A tryptophan stands at the head of a helix in the target, a bacterial DUF3307 domain-containing protein, just past a short loop containing cysteine and proline. This largely hydrophobic stretch is the site addressed here by a nanobody (VHH). All structures and effects on binding are computed, and none has been tested by experiment.

The target sequence is: MHWIYAHFIGDYIIQNDWMANNKKSSPWPAMVHALVYLIPFLFCPLTWWQILFIGLQHYIQDRSSFVHQFLLLKGSAKFASAPYAPWSLILTDNIFHILWIALVASSTGY

The starting nanobody is: DVQLQASGGGSVQAGGSLRLSCVASQNLDLFRHLGWYRQVPGSQRERVALIQLGGIDYAGSVEGRFTISRDNAKNSIYLQMNNLKPEDSAVYYCRAIGFLDYWGQGTQVTVSS

The two are predicted to dock like this:
Amino acid sequence: MHWIYAHFIGDYIIQNDWMANNKKSSPWPAMVHALVYLIPFLFCPLTWWQILFIGLQHYIQDRSSFVHQFLLLKGSAKFASAPYAPWSLILTDNIFHILWIALVASSTGY
Amino acid sequence: DVQLQASGGGSVQAGGSLRLSCVASQNLDLFRHLGWYRQVPGSQRERVALIQLGGIDYAGSVEGRFTISRDNAKNSIYLQMNNLKPEDSAVYYCRAIGFLDYWGQGTQVTVSS
């Protein structure tokens, strides 16, 4: 399985409202999400180190305000606000996850 | 340290059969993906057959002709290649993905018409 499919399965098919709505306010939903997010990656041709780095980055980003802060710092405050939010934040969050996985998987990504 | 030793290559006429073997220096259960790749000079390595979580996966060009198998007692994976064609001529590599990404040395397969 290509890792792009694993990412979307982990973030949209497996993730529920409890994980999505509570992962910034509590470490437990974020940890559960990161662990179950990794399940589809077990079907990808990735090393255990690559899976670890994918999971760690996903947890750290989901617990943080990094995506919102990035949009503010680059001068996209209107894009980070209504009516584009929350979709602007969701889209930007996915892009950062995908870019990280592309970097991590570059040595073994067939 | 993980080592993979591939063997069983050789020359055969079209329609013939060969069986490739790859012996690992460690237990096969340590690996997430086990399989065979092949490379024609001037091209990238291409997937031939994999044993992975979710089952066995074959390249479309070899499906029905090639069979991958494993023997945990011998720490070995095999590729049974039947009805060989000239386009199957390549260097065949075994690969194991575990803690790191491990490759064996190649074994040449040559199919003459």

Numbering is sequential along each chain and follows no antibody scheme. In the starting model, the binder's CDR1 meets the target loop, C44 to T47, and the tryptophan, W48. CDR2 lies against target L42 and F43, while CDR3 runs along target P45 to W49 and reaches T108. Each round makes substitutions in the parent, the best design up to that point.

## Round 1: R32P+Q52P

R32P+Q52P places prolines in CDR1 and CDR2. Binder R32 hydrogen-bonds to the backbone of target L42, C44 and L46 and rests against L42, W48 and I51, whereas binder Q52 only grazes target F43.

Predicted binding by the variant trails that of the parent. No reliable pose emerges. Lost hydrogen bonds or constrained loops could be responsible, but the two substitutions cannot be separated.

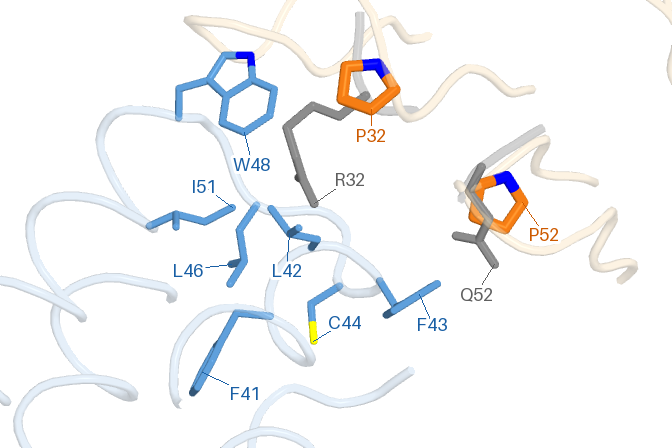
R32P+Q52P near target L42, F43, C44, L46 and W48, with old side chains in gray, new ones in orange and target residues in blue. Here and below, any dashes link polar atoms that lie close in one sampled model; the discussion ignores those that don't recur across predictions.

## Round 2: R32A+R95M

R32A+R95M replaces two binder arginines, the one bonded to the target loop and one in CDR3 that lightly touches target T108 and Y110.

Given this pair, the binder is expected to bind the target far worse. Its placement becomes uncertain. Alanine cannot supply the side-chain hydrogen bonds of R32, although R95M may share the blame.

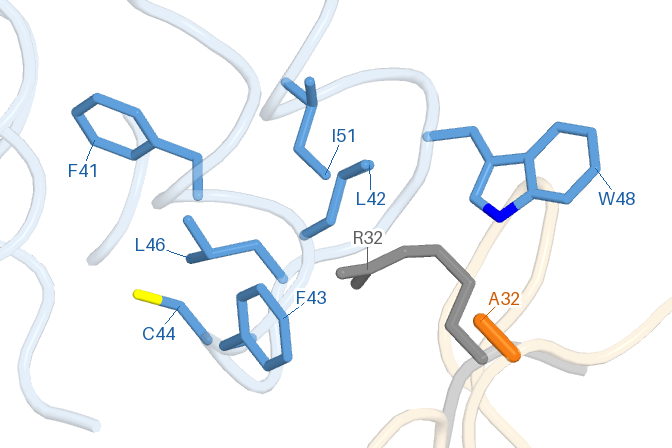
R32A beside target L42, C44, L46, W48 and I51.

## Round 3: L100I

L100I exchanges a CDR3 leucine, in marginal contact with target T47 and W49, for its isomer.

In this variant, predicted recognition of the target is essentially intact, and the parent is retained. Isoleucine skims the same residues, which suggests that branching matters little here. Binder R95 gains a hydrogen bond to the backbone of target G109, without evident benefit.

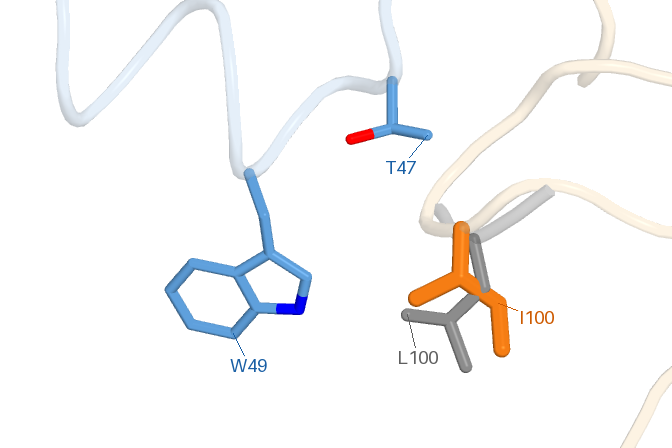
L100I beside target T47 and W49.

## Round 4: R32M+H33V

R32M+H33V makes two CDR1 neighbours nonpolar. Like R32, binder H33 hydrogen-bonds to the backbone of target C44, and it also lies against C44 and P45.

Carrying both, the nanobody is predicted to be a much weaker binder than the parent. The model cannot place it with confidence, plausibly because neither new side chain can donate a hydrogen bond to the target loop.

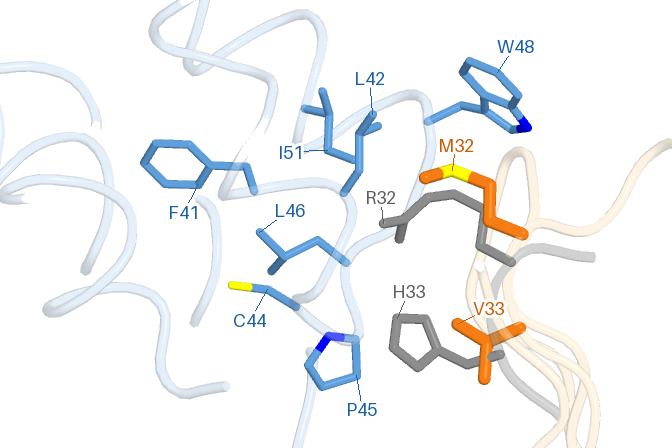
R32M+H33V with target L42, C44, P45, L46 and W48.

## Round 5: R95K

R95K keeps the positive charge at a CDR3 position that only brushes target T108 and Y110.

Introduced into the parent, it produces a predicted loss in binding. No dependable pose results, and the arginine's faint contacts do not explain why. Charge alone appears insufficient, perhaps because the guanidinium group helps to organize CDR3.

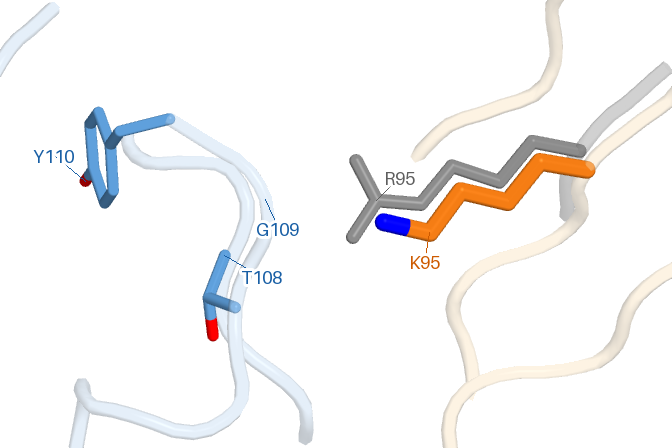
R95K near target T108, G109 and Y110.

## Round 6: H33W+L53F+F99W

H33W+L53F+F99W enlarges one residue in each CDR. Binder H33 contacts target C44 and P45, binder L53 covers target L42 and F43, and binder F99 leans on target W49.

Once these are introduced, the modelled interaction strengthens, and the variant becomes the parent. W33 still meets target C44 and P45 but lacks the histidine's hydrogen bond, F53 keeps the leucine's partners, and W99 spans target W48 and W49. Binder R95 also bonds to the backbone of target G109, while binder I97 loses target L46. Broader rings plausibly suit this hydrophobic surface, though no single substitution can be credited.

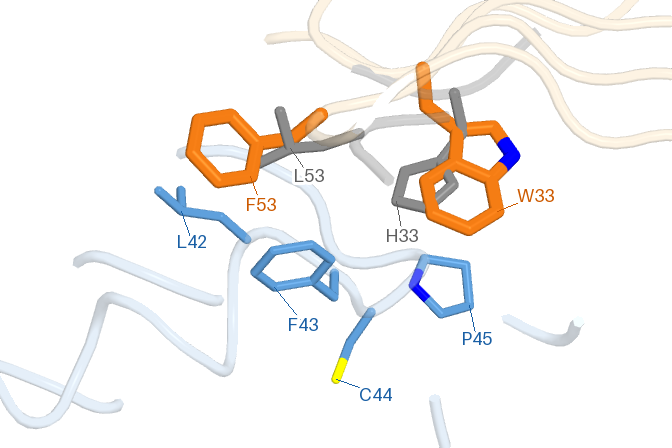
H33W+L53F against target L42, F43, C44 and P45.

## Round 7: R32I+F53W

R32I+F53W replaces the loop-binding arginine and enlarges the CDR2 ring lying on target L42 and F43.

Computed binding falls short of the parent's. I32 touches only target W48, while W53 keeps both neighbours and adds a hydrogen bond to the backbone of target L42. That bond apparently cannot make up for those lost with the arginine, although W53 may carry its own cost.

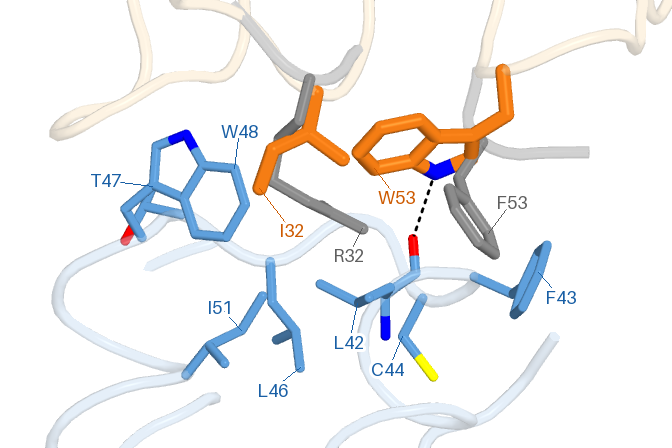
R32I+F53W with target L42, F43, C44, L46 and W48.

## Round 8: R32M+G54T+G98R

R32M+G54T+G98R removes the same arginine and gives side chains to two glycines. G54 in CDR2 scarcely reaches target F43, and G98 in CDR3 forms a main-chain hydrogen bond with target W48.

With these substitutions, the binder is predicted to bind worse. M32 has no stable contact, T54 meets target F43, and R98 keeps the main-chain bond while resting on W48. Binder F31 also reaches target W48, and binder W33 gains target F43 and a bond to the C44 backbone, but binder F53 loses target L42. The scattered gains seem not to replace R32.

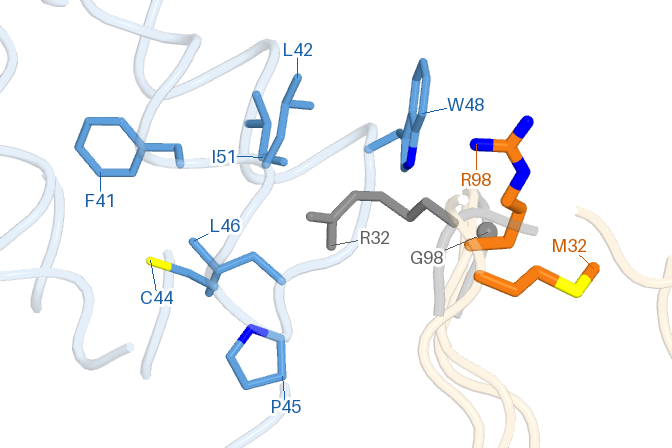
R32M+G98R with target L42, C44, P45, L46 and W48.

## Round 9: L100G

L100G removes the CDR3 side chain that skims target T47 and W49.

In this variant, predicted recognition of the target is better, and it becomes the parent. G100 only grazes target T47, while binder W33 gains contact with target F43. Local contacts explain little, but glycine's backbone freedom may let CDR3 settle more favourably.

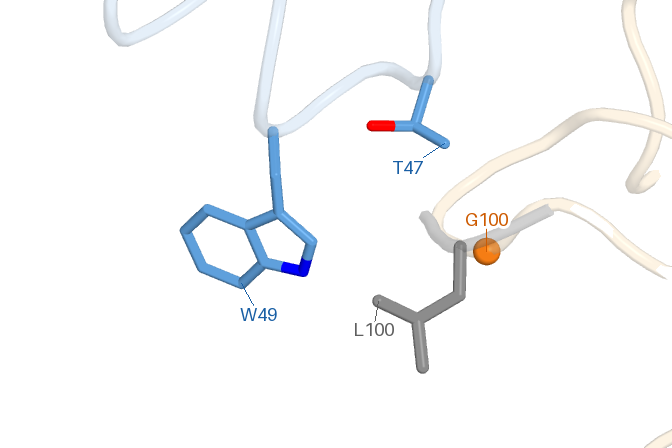
L100G beside target T47 and W49.

## Round 10: W33H+W99F

W33H+W99F restores two starting residues. Binder W33 covers target F43, C44 and P45, and binder W99 lies on target W48 and W49.

Carrying the pair, the nanobody is expected to be a weaker binder than the parent. H33 touches only target P45, whereas F99 still meets both target tryptophans. At least one of the larger rings therefore seems useful, presumably by burying more surface, but this round cannot say which.

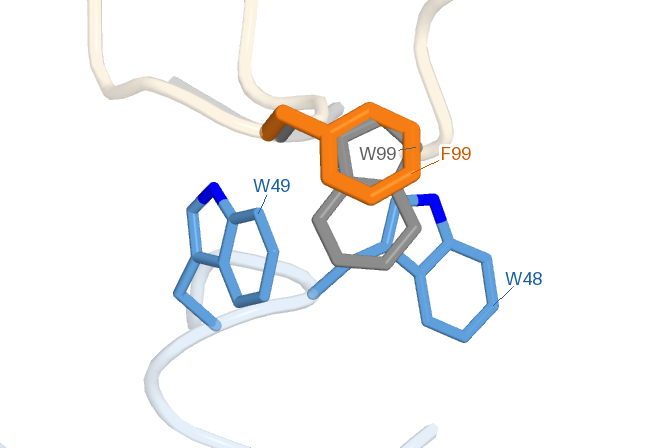
W99F against target W48 and W49.

## Round 11: R32I

R32I alone replaces the arginine, which in this parent bonds to the backbone of target L42, C44 and L46 and lies against L42 and W48.

The substitution produces a computed loss in binding. Isoleucine retains only target W48, although binder D101 gains contact with target T108. A short, branched hydrocarbon offers nothing to backbone carbonyls, which probably accounts for the loss.

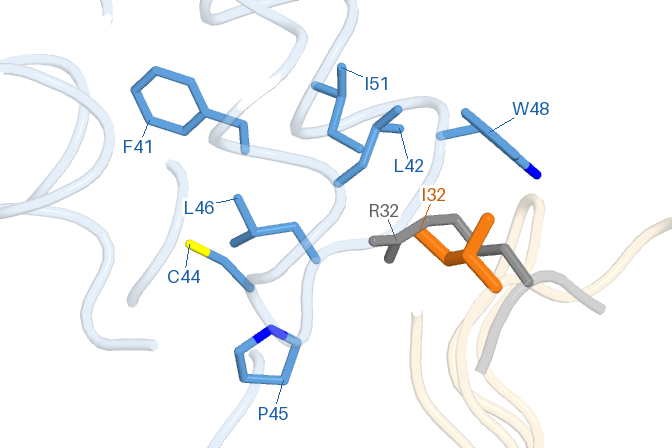
R32I near target L42, C44, L46 and W48.

## Round 12: R32M

R32M puts a flexible, unbranched side chain in place of the same arginine, between the target loop and W48.

Once it is introduced, the modelled interaction weakens sharply. Methionine fits against target L42, W48 and I51, and binder D101 again reaches target T108, but the arginine's hydrogen bonds are gone. Filling the space thus appears insufficient without them. The contacts do not explain why methionine costs more than isoleucine.

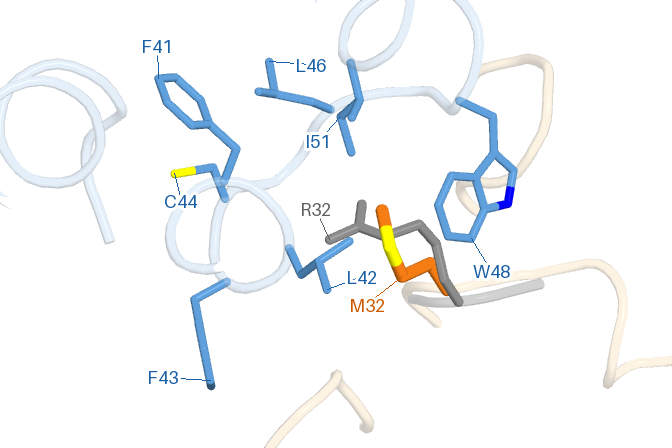
R32M among target L42, C44, L46, W48 and I51.

## Round 13: R95I

R95I replaces the CDR3 arginine, now hydrogen-bonded to the backbone of target G109.

Predicted binding by the variant trails that of the parent. The bond disappears, while binder I95 and framework W103 contact target Y110 and binder D101 meets target T108. Since lysine was also unfavourable before that bond appeared, arginine may have a structural role beyond it.

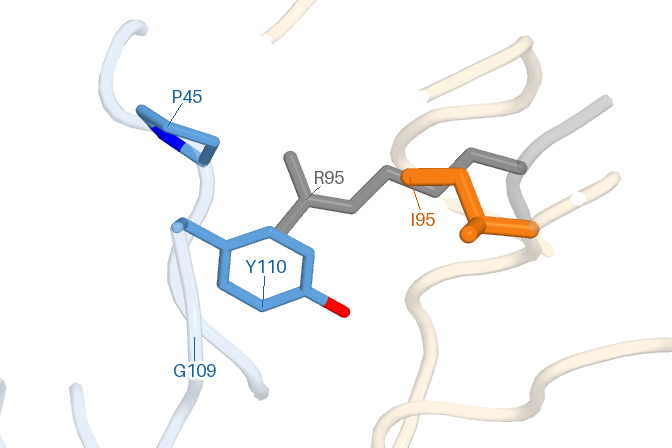
R95I with target P45, G109 and Y110.

## Round 14: G100A

G100A adds a methyl group where CDR3 passes lightly over target T47.

Given this substitution, the binder is expected to bind worse. Alanine makes the same faint contact, but binder W33 loses target F43. Leucine also fares worse than glycine, and isoleucine resembles leucine, so even a small side chain may restrict the loop.

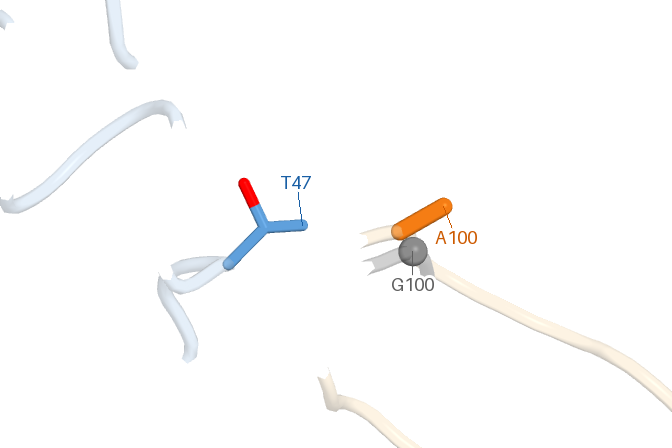
G100A beside target T47.

## Round 15: Q52Y+F53L

Q52Y+F53L shifts the aromatic ring of CDR2 by one position. Binder Q52 hardly reaches target L42 and F43, while binder F53 rests on both.

In this variant, predicted recognition is better, and it becomes the parent. Y52 lies against target F43, L53 retains target L42 and F43, and binder D101 gains target T108. The pair probably covers the hydrophobic patch more fully, although neither substitution is tested alone.

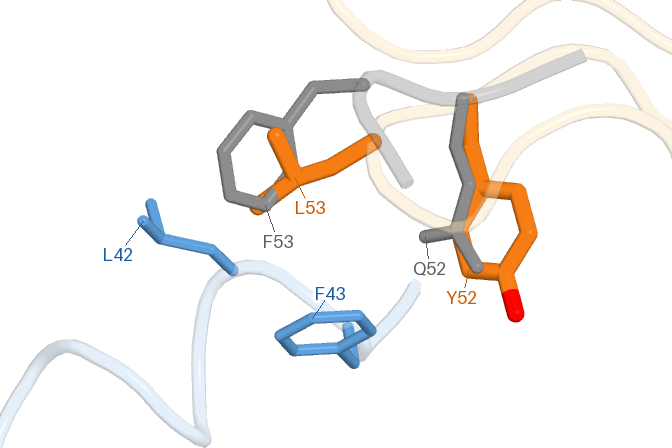
Q52Y+F53L against target L42 and F43.

## Round 16: G98L

G98L adds bulk at the CDR3 glycine whose main chain bonds to that of target W48.

Carrying it, the nanobody is predicted to be a weaker binder than the parent. The bond persists, but leucine adds no packing. Binder W33 trades target F43 for Y110, and binder Y37 bonds to the Y110 backbone, suggesting that the added bulk shifts the nanobody unfavourably.

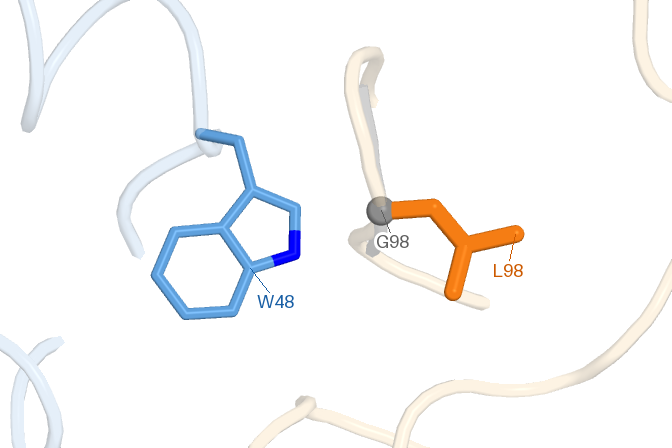
G98L beside target W48.

## Round 17: R32Q+L53D+G98N

R32Q+L53D+G98N alters the arginine on the target loop, the leucine on target L42 and F43, and the glycine bonded to target W48.

Introduced into the parent, the set produces a large predicted loss in binding, and no trustworthy pose remains. Glutamine is shorter than arginine, aspartate brings charge to a hydrophobic patch, and asparagine may crowd the main-chain contact. Any of these could contribute.

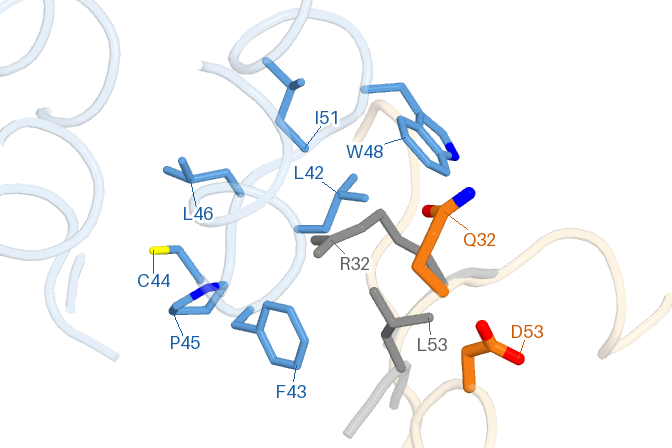
R32Q+L53D, laid onto the parent's pose, with target L42, F43, C44, L46 and W48.

## What the target favours

The best design is that of round 15: DVQLQASGGGSVQAGGSLRLSCVASQNLDLFRWLGWYRQVPGSQRERVALIYLGGIDYAGSVEGRFTISRDNAKNSIYLQMNNLKPEDSAVYYCRAIGWGDYWGQGTQVTVSS

It differs from the start by H33W+Q52Y+F99W+L100G and is predicted to bind far better, although its interface is modelled with only moderate confidence.

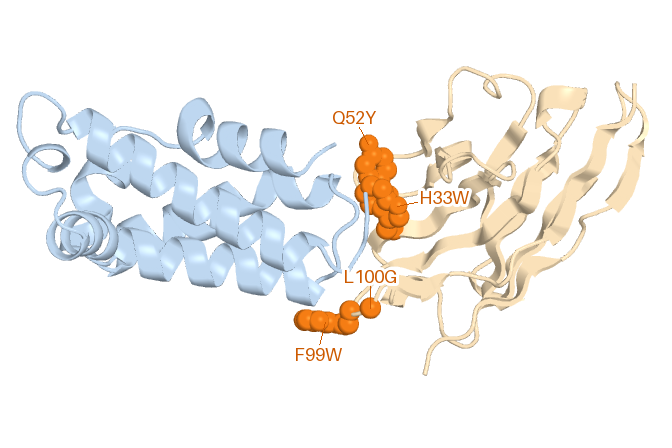
The whole final complex, with the target in pale blue, the binder in pale orange and side chains that differ from the start as orange spheres.

The predictions favour a polar anchor surrounded by hydrophobic packing. Binder R32 supplies the anchor, bonding to the backbone of target L42, C44 and L46. Around it, binder W33 covers target F43 to P45, binder Y52 and L53 cover the patch formed by target L42 and F43, and binder W99 lies on target W48 and W49. Support for these packing residues comes from combined substitutions. Binder I97 and D101 also contact the target but are never varied.

In CDR3, the models prefer glycine at 98, where the main chain bonds to target W48, and at 100, where flexibility seems to matter. They also prefer arginine at 95, despite its lack of a firm contact in the final model. They disfavour replacing either arginine, adding side chains at those glycines and shrinking both tryptophans together. On less direct evidence, proline at 52 and aspartate at 53 are also best avoided.